# A minibinder along a strand edge of a Chryseobacterium protein

The starting design is an 84-residue minibinder that lays a strand and a helix against its target, a carboxypeptidase regulatory-like domain-containing protein from Chryseobacterium. Everything said here about structure and binding comes from computational prediction, not measurement.

Target sequence: MISFQKVLLLSFFFFCGLSMAQVQGSINYNVHIKDAKGRLIKDAQVEVFTRNVSWIKGGNGDFMLVFDSVEAPIAVSIAYKAKGYKTQNYNYESVPNSILELNIILEKGEDDKAEQKKLEILRATNGKYDKE

Starting binder sequence: DDEDLKKLKKEAPPILALVIRILRPIQQNKGKGFQEVKLIFILEIEGILVQVDVSLEPDGKAKVRMFLVSNPDKPIDIEFTMKN

In silico complex, binder last:
């Protein structure tokens, strides 16, 4: 039977009274930053624009971003960058007790001025509370 | 067992809707480069633990596997293409 239960799941996070509950836990983002041929970009870096990241580990194009003790869905913005490649910025939403495997392909080139300014604004607001 | 599997089958459509909600922001970022995503999460439904394994390819193809943690040999597999 297909019913409005499909529609109700979309609001699951807002009601918390449904028969389904998310188990508290960690969120892991396993990030692999690669070139167009699928090879890891060893000098690649990640930058996370969120105040609730617990820790970041890794190098050589492979990173683990961990959010510990999460009780509800979170939204995360992550930028991936490397020398000689255009920066990519992605938004994610994840739930507790999840593992995301993220394969990021960077394109060669340089960031334009608009992209550089966007990233500067993201940095300025990450971990700081600007009133402007 | 069979009763738990019936609960999973009944709740599969709502679980799929949750997956789509998680994937939609990722899909909306696709124009900024190639990205493949794999996601695994666990839900509790009336005392029953359900694991959900998801993959999303850059072209929007999604594959979803749902199964009881207590009986992983009888999964529900769903494949679809994300639009919008």
């Amino acid at each position: 039977m297909i019913s409005f239960q499909k529609v109700l799941l979309l609001s699951f996070f807002f009601f918390c009274g449904l028969s389904m509950a998310q188990v508290q836990g960690s969120i892991n983002y396993n990030v692999h930053i690669k070139d167009a041929k699928g090879r890891l970009i060893k000098d690649a870096q990640v930058e996370v624009f969120t105040r609730n990241v617990s820790w970041i580990k890794g190098g050589n194009g492979d990173f683990m971003l961990v959010f510990d003790s999460v009780e509800a869905p979170i939204a995360v913005s992550i930028a991936y960058k490397a020398k000689g490649y255009k920066t990519q910025n992605y938004n994610y939403e994840s739930v507790p007790n999840s593992i995301l495997e993220l394969n990021i392909i960077l394109e060669k080139g340089e960031d334009d001025k608009a992209e550089q300014k966007k990233l500067e604004i993201l940095r300025a607001t990450n971990g700081k509370y600007d009133k402007e | 067992d069979d009763e738990d599997l019936k609960k999973l089958k009944k709740e599969a459509p709502p679980i799929l809707a949750l997956v789509i909600r998680i994937l939609r922001p990722i899909q909306q970022n696709k124009g900024k480069g190639f990205q493949e995503v794999k996601l695994i999460f666990i839900l509790e439904i009336e005392g029953i633990l359900v694991q959900v394994d998801v993959s999303l390819e850059p072209d929007g193809k999604a594959k979803v596997r749902m199964f009881l943690v207590s009986n992983p040999d009888k999964p529900i597999d769903i494949e679809f293409t994300m639009k919008n």

The binder's first strand runs antiparallel to a target strand, with binder Phe34, Glu36, Lys38 and Ile40 making backbone hydrogen bonds to target Ile105, Asn103, Glu101 and Ile99. Between them, binder Gln35, Val37, Leu39 and Phe41 lie against a largely hydrophobic surface that includes target Tyr90, Ile104, Leu102, Leu100 and Val95. Further along, the binder meets target Ser19 to Ala21.

The binder's first helix sits alongside, its Arg21 forming a salt bridge with target Glu93 and its Ile26 resting on target Tyr92. The loop from helix to strand covers target Gln88 and Tyr90. Each step below is compared with the parent sequence, meaning the best design up to that point.

## The paired strand

The first step changes binder Phe34 to Ile and Ile40 to Asn together, and the pair is predicted to be tolerated. Phe34 lies against target Ile105 and hydrogen bonds to it through the backbone, whereas Ile34 gives up both contacts and leans on target Tyr90. Asn40 keeps the backbone bond to target Ile99, which needs no particular side chain. The parent sequence stays as it is.

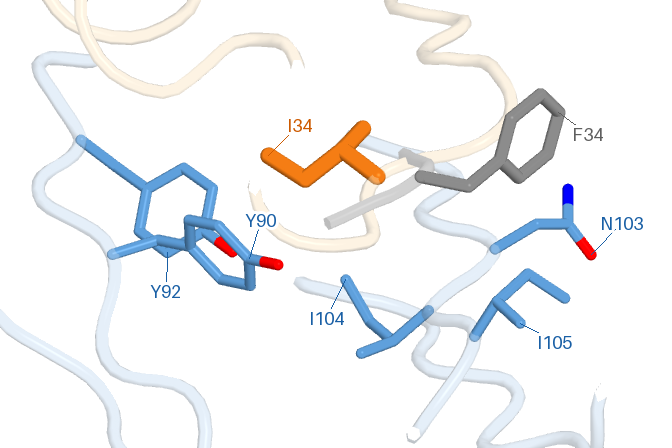
Binder Phe34 to Ile near target Tyr90 and Ile105, with the old side chain in gray, the new one in orange and target residues in blue. Throughout, dashed lines are the polar contacts of just the one model drawn; a bond that most other predictions lack is treated as absent in the text.

Changing binder Glu36 to Asp leaves predicted affinity about the same. The shorter residue loses the backbone pairing with target Asn103 and only grazes that residue and Glu101. Elsewhere, binder Pro25 reaches target Asn91, Arg21 settles against target Glu93, and Lys32 is no longer near the like charge of target Lys118. These small losses and gains may cancel, and Glu36 is retained.

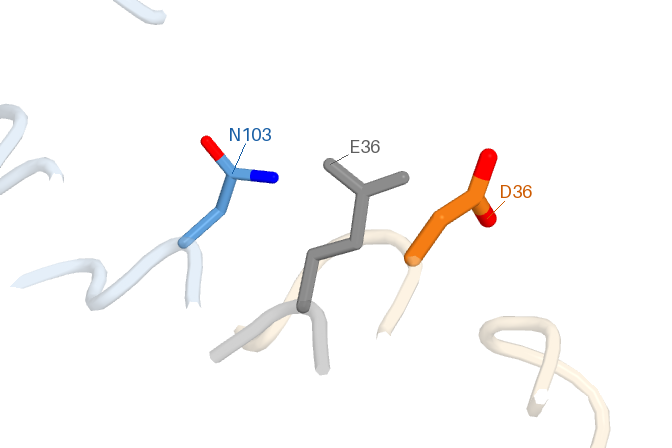
Binder Glu36 to Asp beside target Asn103.

With binder Phe41 changed to Gly, the design ranks worse. The phenyl ring lies against target Val95 and Ser98, and without it the complex cannot be modelled with confidence, so there are no new contacts to interpret. Glycine removes the hydrophobic side chain and also makes a strand more flexible, and either effect could be responsible. The substitution is dropped.

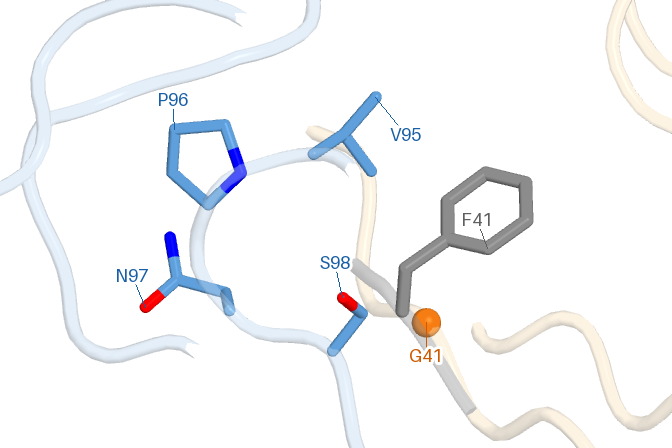
Binder Phe41 to Gly next to target Val95, Pro96, Asn97 and Ser98.

Next, binder Phe34 becomes Asp, with no appreciable change in predicted affinity. Aspartate still touches target Ile105 but loses the backbone bond to it. Nearby, binder Lys32 gives up its hydrogen bond to target Gln88 and also escapes its proximity to target Lys118. Since both a branched hydrophobe and a small acid can stand in, the aromatic ring appears dispensable, although the parent sequence keeps it for now.

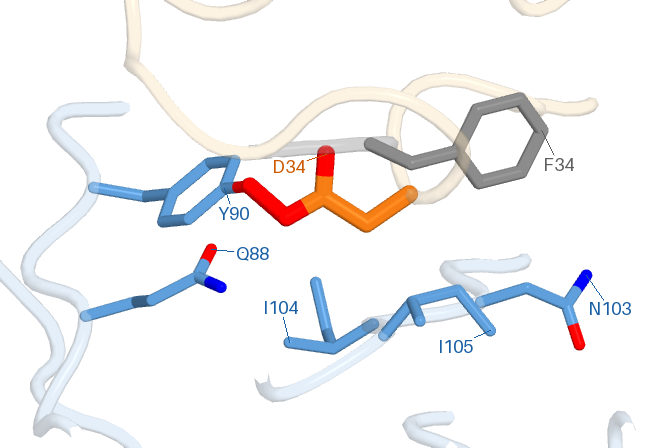
Binder Phe34 to Asp among target Gln88, Tyr90, Ile104 and Ile105.

When binder Phe41 is replaced by Met, the design is predicted to bind more tightly. Methionine covers the same target residues, Val95 and Ser98, and binder Val37 now also reaches target Leu100. Taken with the glycine result, this suggests that the site needs a substantial nonpolar side chain, and that a flexible one fits more easily than a rigid ring. Met41 enters the parent sequence.

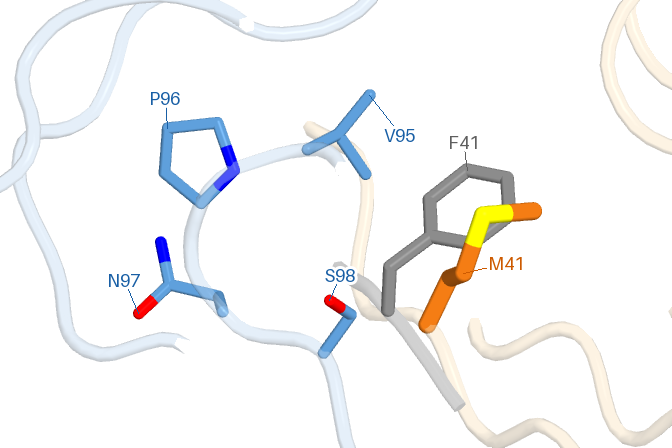
Binder Phe41 to Met beside the target segment from Val95 to Ser98.

Shortening binder Gln35 to Asn is predicted to be neutral. Glutamine lies across target Tyr90 and Ile104, while asparagine, with one methylene fewer, contacts target Asn103 instead. Evidently the interface can absorb this exchange of partners, but nothing is gained and Gln35 stays.

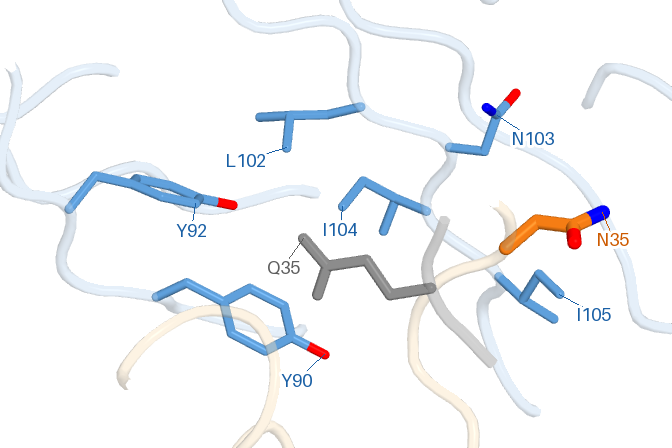
Binder Gln35 to Asn near target Tyr90, Tyr92, Asn103 and Ile104.

## The helix face

In the first helix, binder Ile22 to Tyr is predicted to be damaging. In the current parent sequence the isoleucine only brushes target Glu93. Tyrosine makes fuller contact with Glu93 and Val95, but the binder sits differently on the target and its Val37 parts from target Leu100. The ring probably needs more room than the existing arrangement offers, so Ile22 is kept.

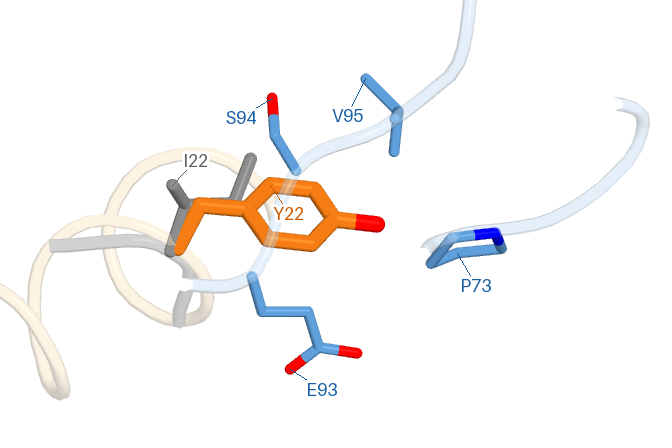
Binder Ile22 to Tyr near target Pro73, Glu93 and Val95, with the old binder superimposed on the new pose.

The following step combines binder Pro14 to Ala with Leu18 to Met, and predicted affinity decreases. Neither proline nor alanine at position 14 touches the target consistently. Binder Leu18, however, nestles against target Met20 and Val95, and methionine finds no stable partner in its place. The binder also moves, and its Val37 loses target Leu100. Loss of the leucine's packing is a plausible cause, but removing a proline can alter the helix itself, and the two effects cannot be separated here. Neither substitution is kept.

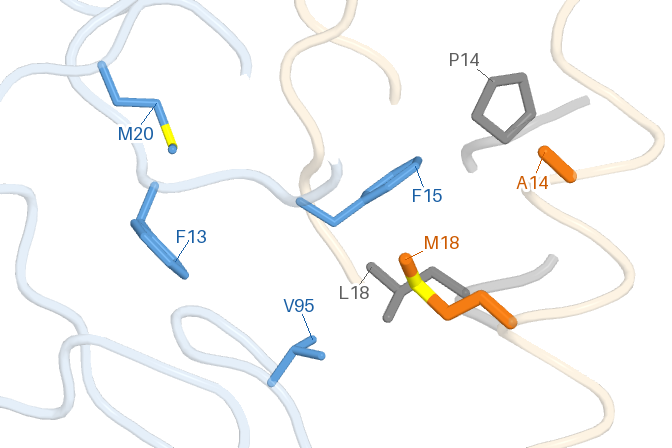
Binder Leu18 to Met and Pro14 to Ala, with target Phe13, Phe15, Met20 and Val95.

## The strand opposite target Asn103 and Asn97

Reversing a charge, binder Glu36 to Arg, is predicted to be tolerated. Glutamate pairs with the backbone of target Asn103 and rests against that residue, while arginine retains a hydrogen bond to it involving the backbone. With Glu, Asp and Arg all ranking alike, neither charge nor length seems to matter much here. The parent sequence is unchanged.

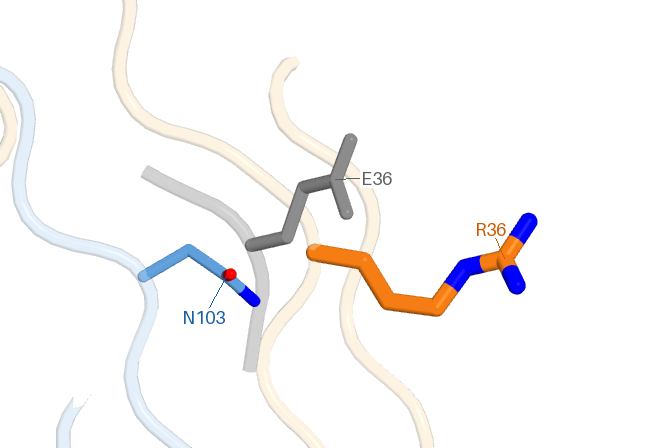
Binder Glu36 to Arg opposite target Asn103.

Binder Ile42 to Gln likewise ranks about level with the parent sequence. Both residues make the same backbone hydrogen bond to target Asn97. As at position 40, the main chain appears to do the work, so a polar side chain can replace a hydrophobic one at little cost. Ile42 remains.

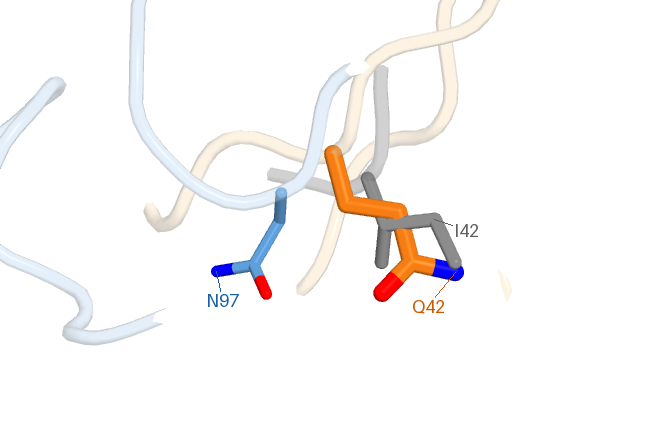
Binder Ile42 to Gln opposite target Asn97.

## Around target Tyr90 and Tyr92

With Ile26 changed to Tyr, the binder is predicted to bind more weakly. Isoleucine rests on target Tyr92, and tyrosine extends beyond it to target Leu100 and Leu102. Binder Gln35 gains a backbone bond to target Asn103, but Lys32 loses its bond to target Gln88 and Val37 loses target Leu100. The ring may be crowding a surface that the binder's strand already covers. As at position 22, a larger side chain touches more of the target without helping, and it is discarded.

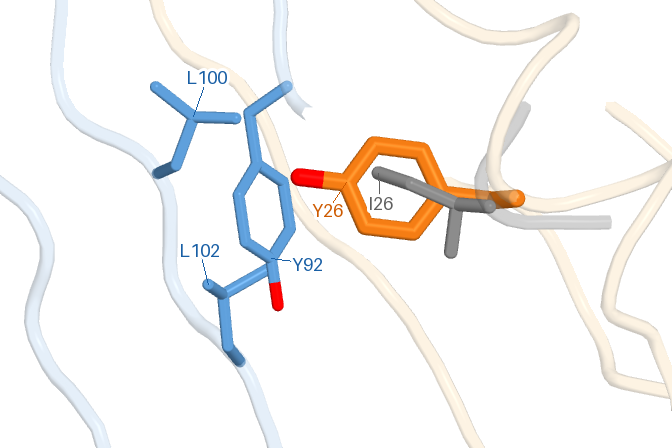
Binder Ile26 to Tyr against target Tyr92, Leu100 and Leu102.

Substituting binder Phe34 with Lys is predicted to be advantageous. Lysine preserves both the backbone bond and the side-chain contact with target Ile105, which neither Ile nor Asp manages in full. The binder adjusts its position, bringing Pro25 onto target Asn91 and taking Val37 off target Leu100, so that last contact is evidently not essential. Lysine's methylenes can cover a hydrophobic neighbor while its charge stays in water, but the local contacts match those of phenylalanine and do not by themselves explain the gain. Lys34 is carried forward.

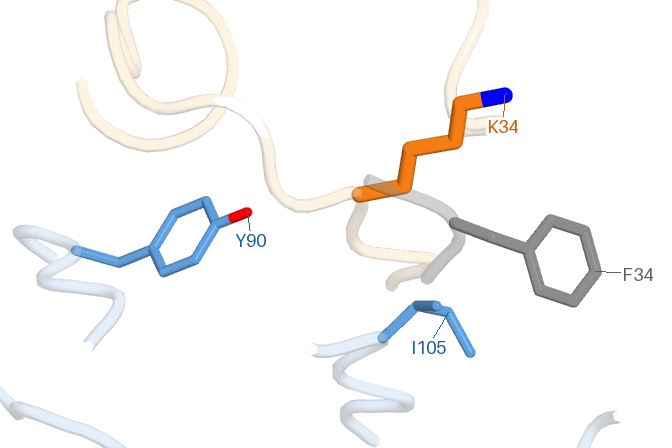
Binder Phe34 to Lys near target Tyr90 and Ile105.

Binder Pro25 to Thr and Asn29 to Ser are then made together, and predicted affinity increases. Proline touches only target Asn91, whereas threonine spreads across Asn91, Tyr92 and Glu93. In the loop, serine keeps the asparagine's contact with target Tyr90 and adds a hydrogen bond to the backbone of target Asn91. As the binder resettles, its Glu36 gains a hydrogen bond to target Asn103 and its Lys34 side chain leaves target Ile105.

Threonine restores a backbone amide that proline lacks, which may suit the helix, and a short hydroxyl side chain is well placed to bond with a nearby main chain. Neither substitution is tested alone, so the credit belongs to the pair, and both join the parent sequence.

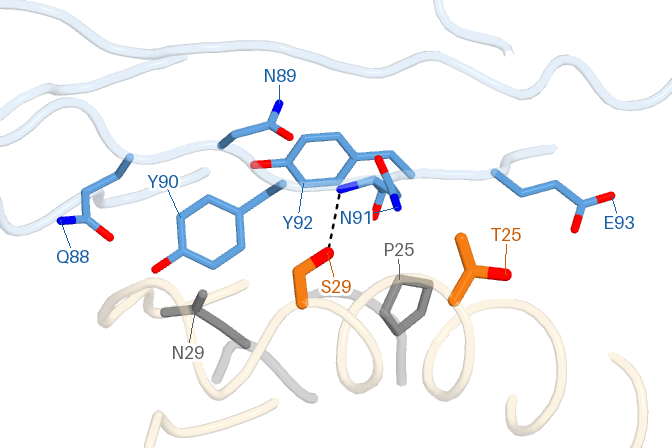
Binder Asn29 to Ser and Pro25 to Thr along the target strand from Gln88 to Glu93.

## The middle of the strand and the adjoining loop

Changing binder Lys38 to Thr makes little difference to predicted affinity. The backbone bond to target Glu101 survives, although binder Glu36 loses its newly acquired hydrogen bond to target Asn103. A lysine opposite a glutamate might look valuable, but no salt bridge is modelled between them, and a neutral residue serves about as well. Lys38 is left in place.

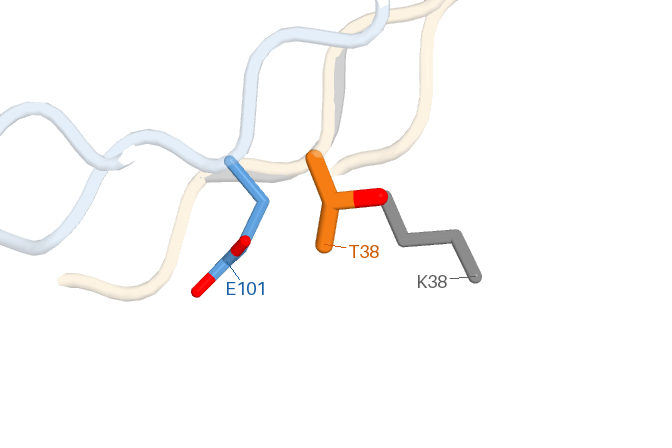
Binder Lys38 to Thr opposite target Glu101.

Back in the loop, binder Ser29 to Phe ranks worse. Phenylalanine still contacts target Tyr90, but it has no hydroxyl to bond with the backbone of target Asn91, and the binder is displaced. Both the lost bond and the added bulk may contribute at a position that accommodates the smaller, polar Asn and Ser. The parent sequence keeps its serine.

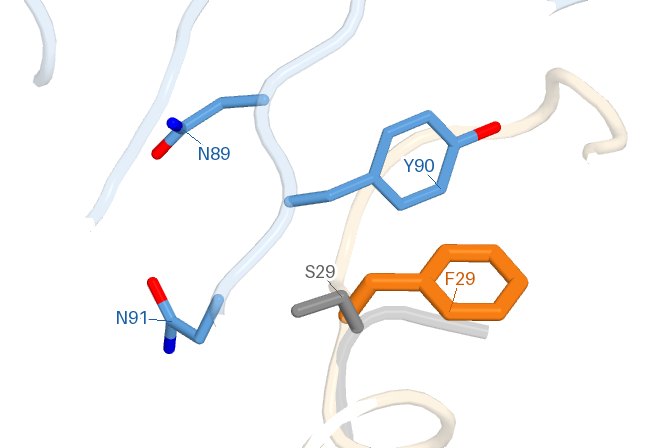
Binder Ser29 to Phe beside target Asn89, Tyr90 and Asn91.

Binder Leu39 to Ile gives a design that is predicted to bind more tightly. Both isomers sit against target Leu100, and further along the strand binder Lys34 regains its side-chain contact with target Ile105. The local contacts reveal little about why. Beta-branched residues generally favor strand conformations, so isoleucine may steady the pairing while remaining just as hydrophobic. Ile39 is adopted.

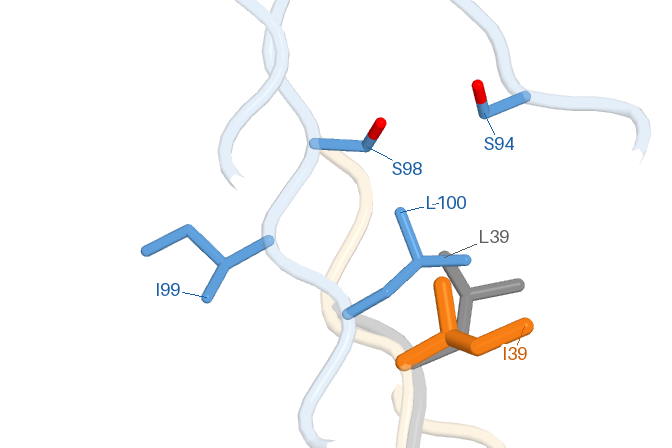
Binder Leu39 to Ile near target Ser98, Ile99 and Leu100.

## What the target wants from a binder

The best design overall carries Pro25 to Thr, Asn29 to Ser, Phe34 to Lys, Leu39 to Ile and Phe41 to Met. It ranks far better than the starting design, and its interface is predicted with confidence.

Final binder sequence: DDEDLKKLKKEAPPILALVIRILRTIQQSKGKGKQEVKIIMILEIEGILVQVDVSLEPDGKAKVRMFLVSNPDKPIDIEFTMKN

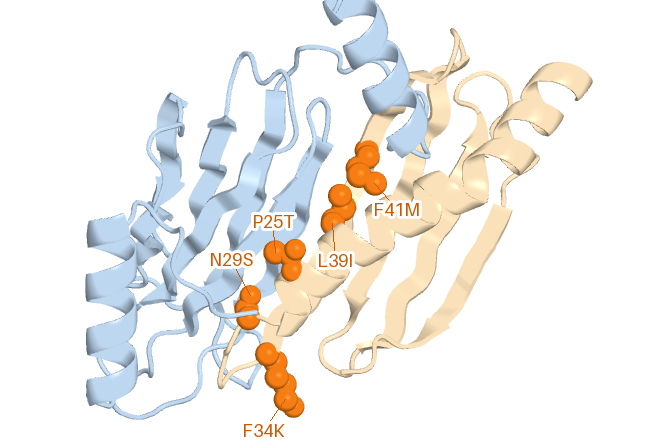
The final complex, with the target in pale blue, the binder in pale orange and the side chains that differ from the start as orange spheres.

The predictions favor a binder whose strand pairs with the target's backbone from Asn97 to Ile105. Binder positions 36, 38, 40 and 42 contribute mainly backbone bonds and accept the polar or charged replacements tried. Position 34 is also permissive, with lysine the best of the residues tested. The intervening side chains supply the packing: Val37 on target Leu102, a beta-branched Ile39 on target Leu100, and a flexible, nonpolar Met41 on target Val95 and Ser98. Binder Gln35 covers target Tyr90 and Ile104, though Asn is tolerated there.

On the helix, the predictions favor moderate aliphatic side chains, with binder Leu18 against target Val95, Ile22 by target Glu93 and Ile26 on target Tyr92. The small hydroxyl pair Thr25 and Ser29 suits the target strand from Tyr90 to Tyr92. Binder Arg21 and Lys32 form salt bridges with target Glu93 and Asp112 in the final model, although neither is varied.

The substitutions to avoid, on these predictions, are glycine at binder position 41, the combination of Ala14 with Met18, and large aromatic rings at positions 22, 26 and 29. This surface appears to reward a close fit along its strands more than added bulk.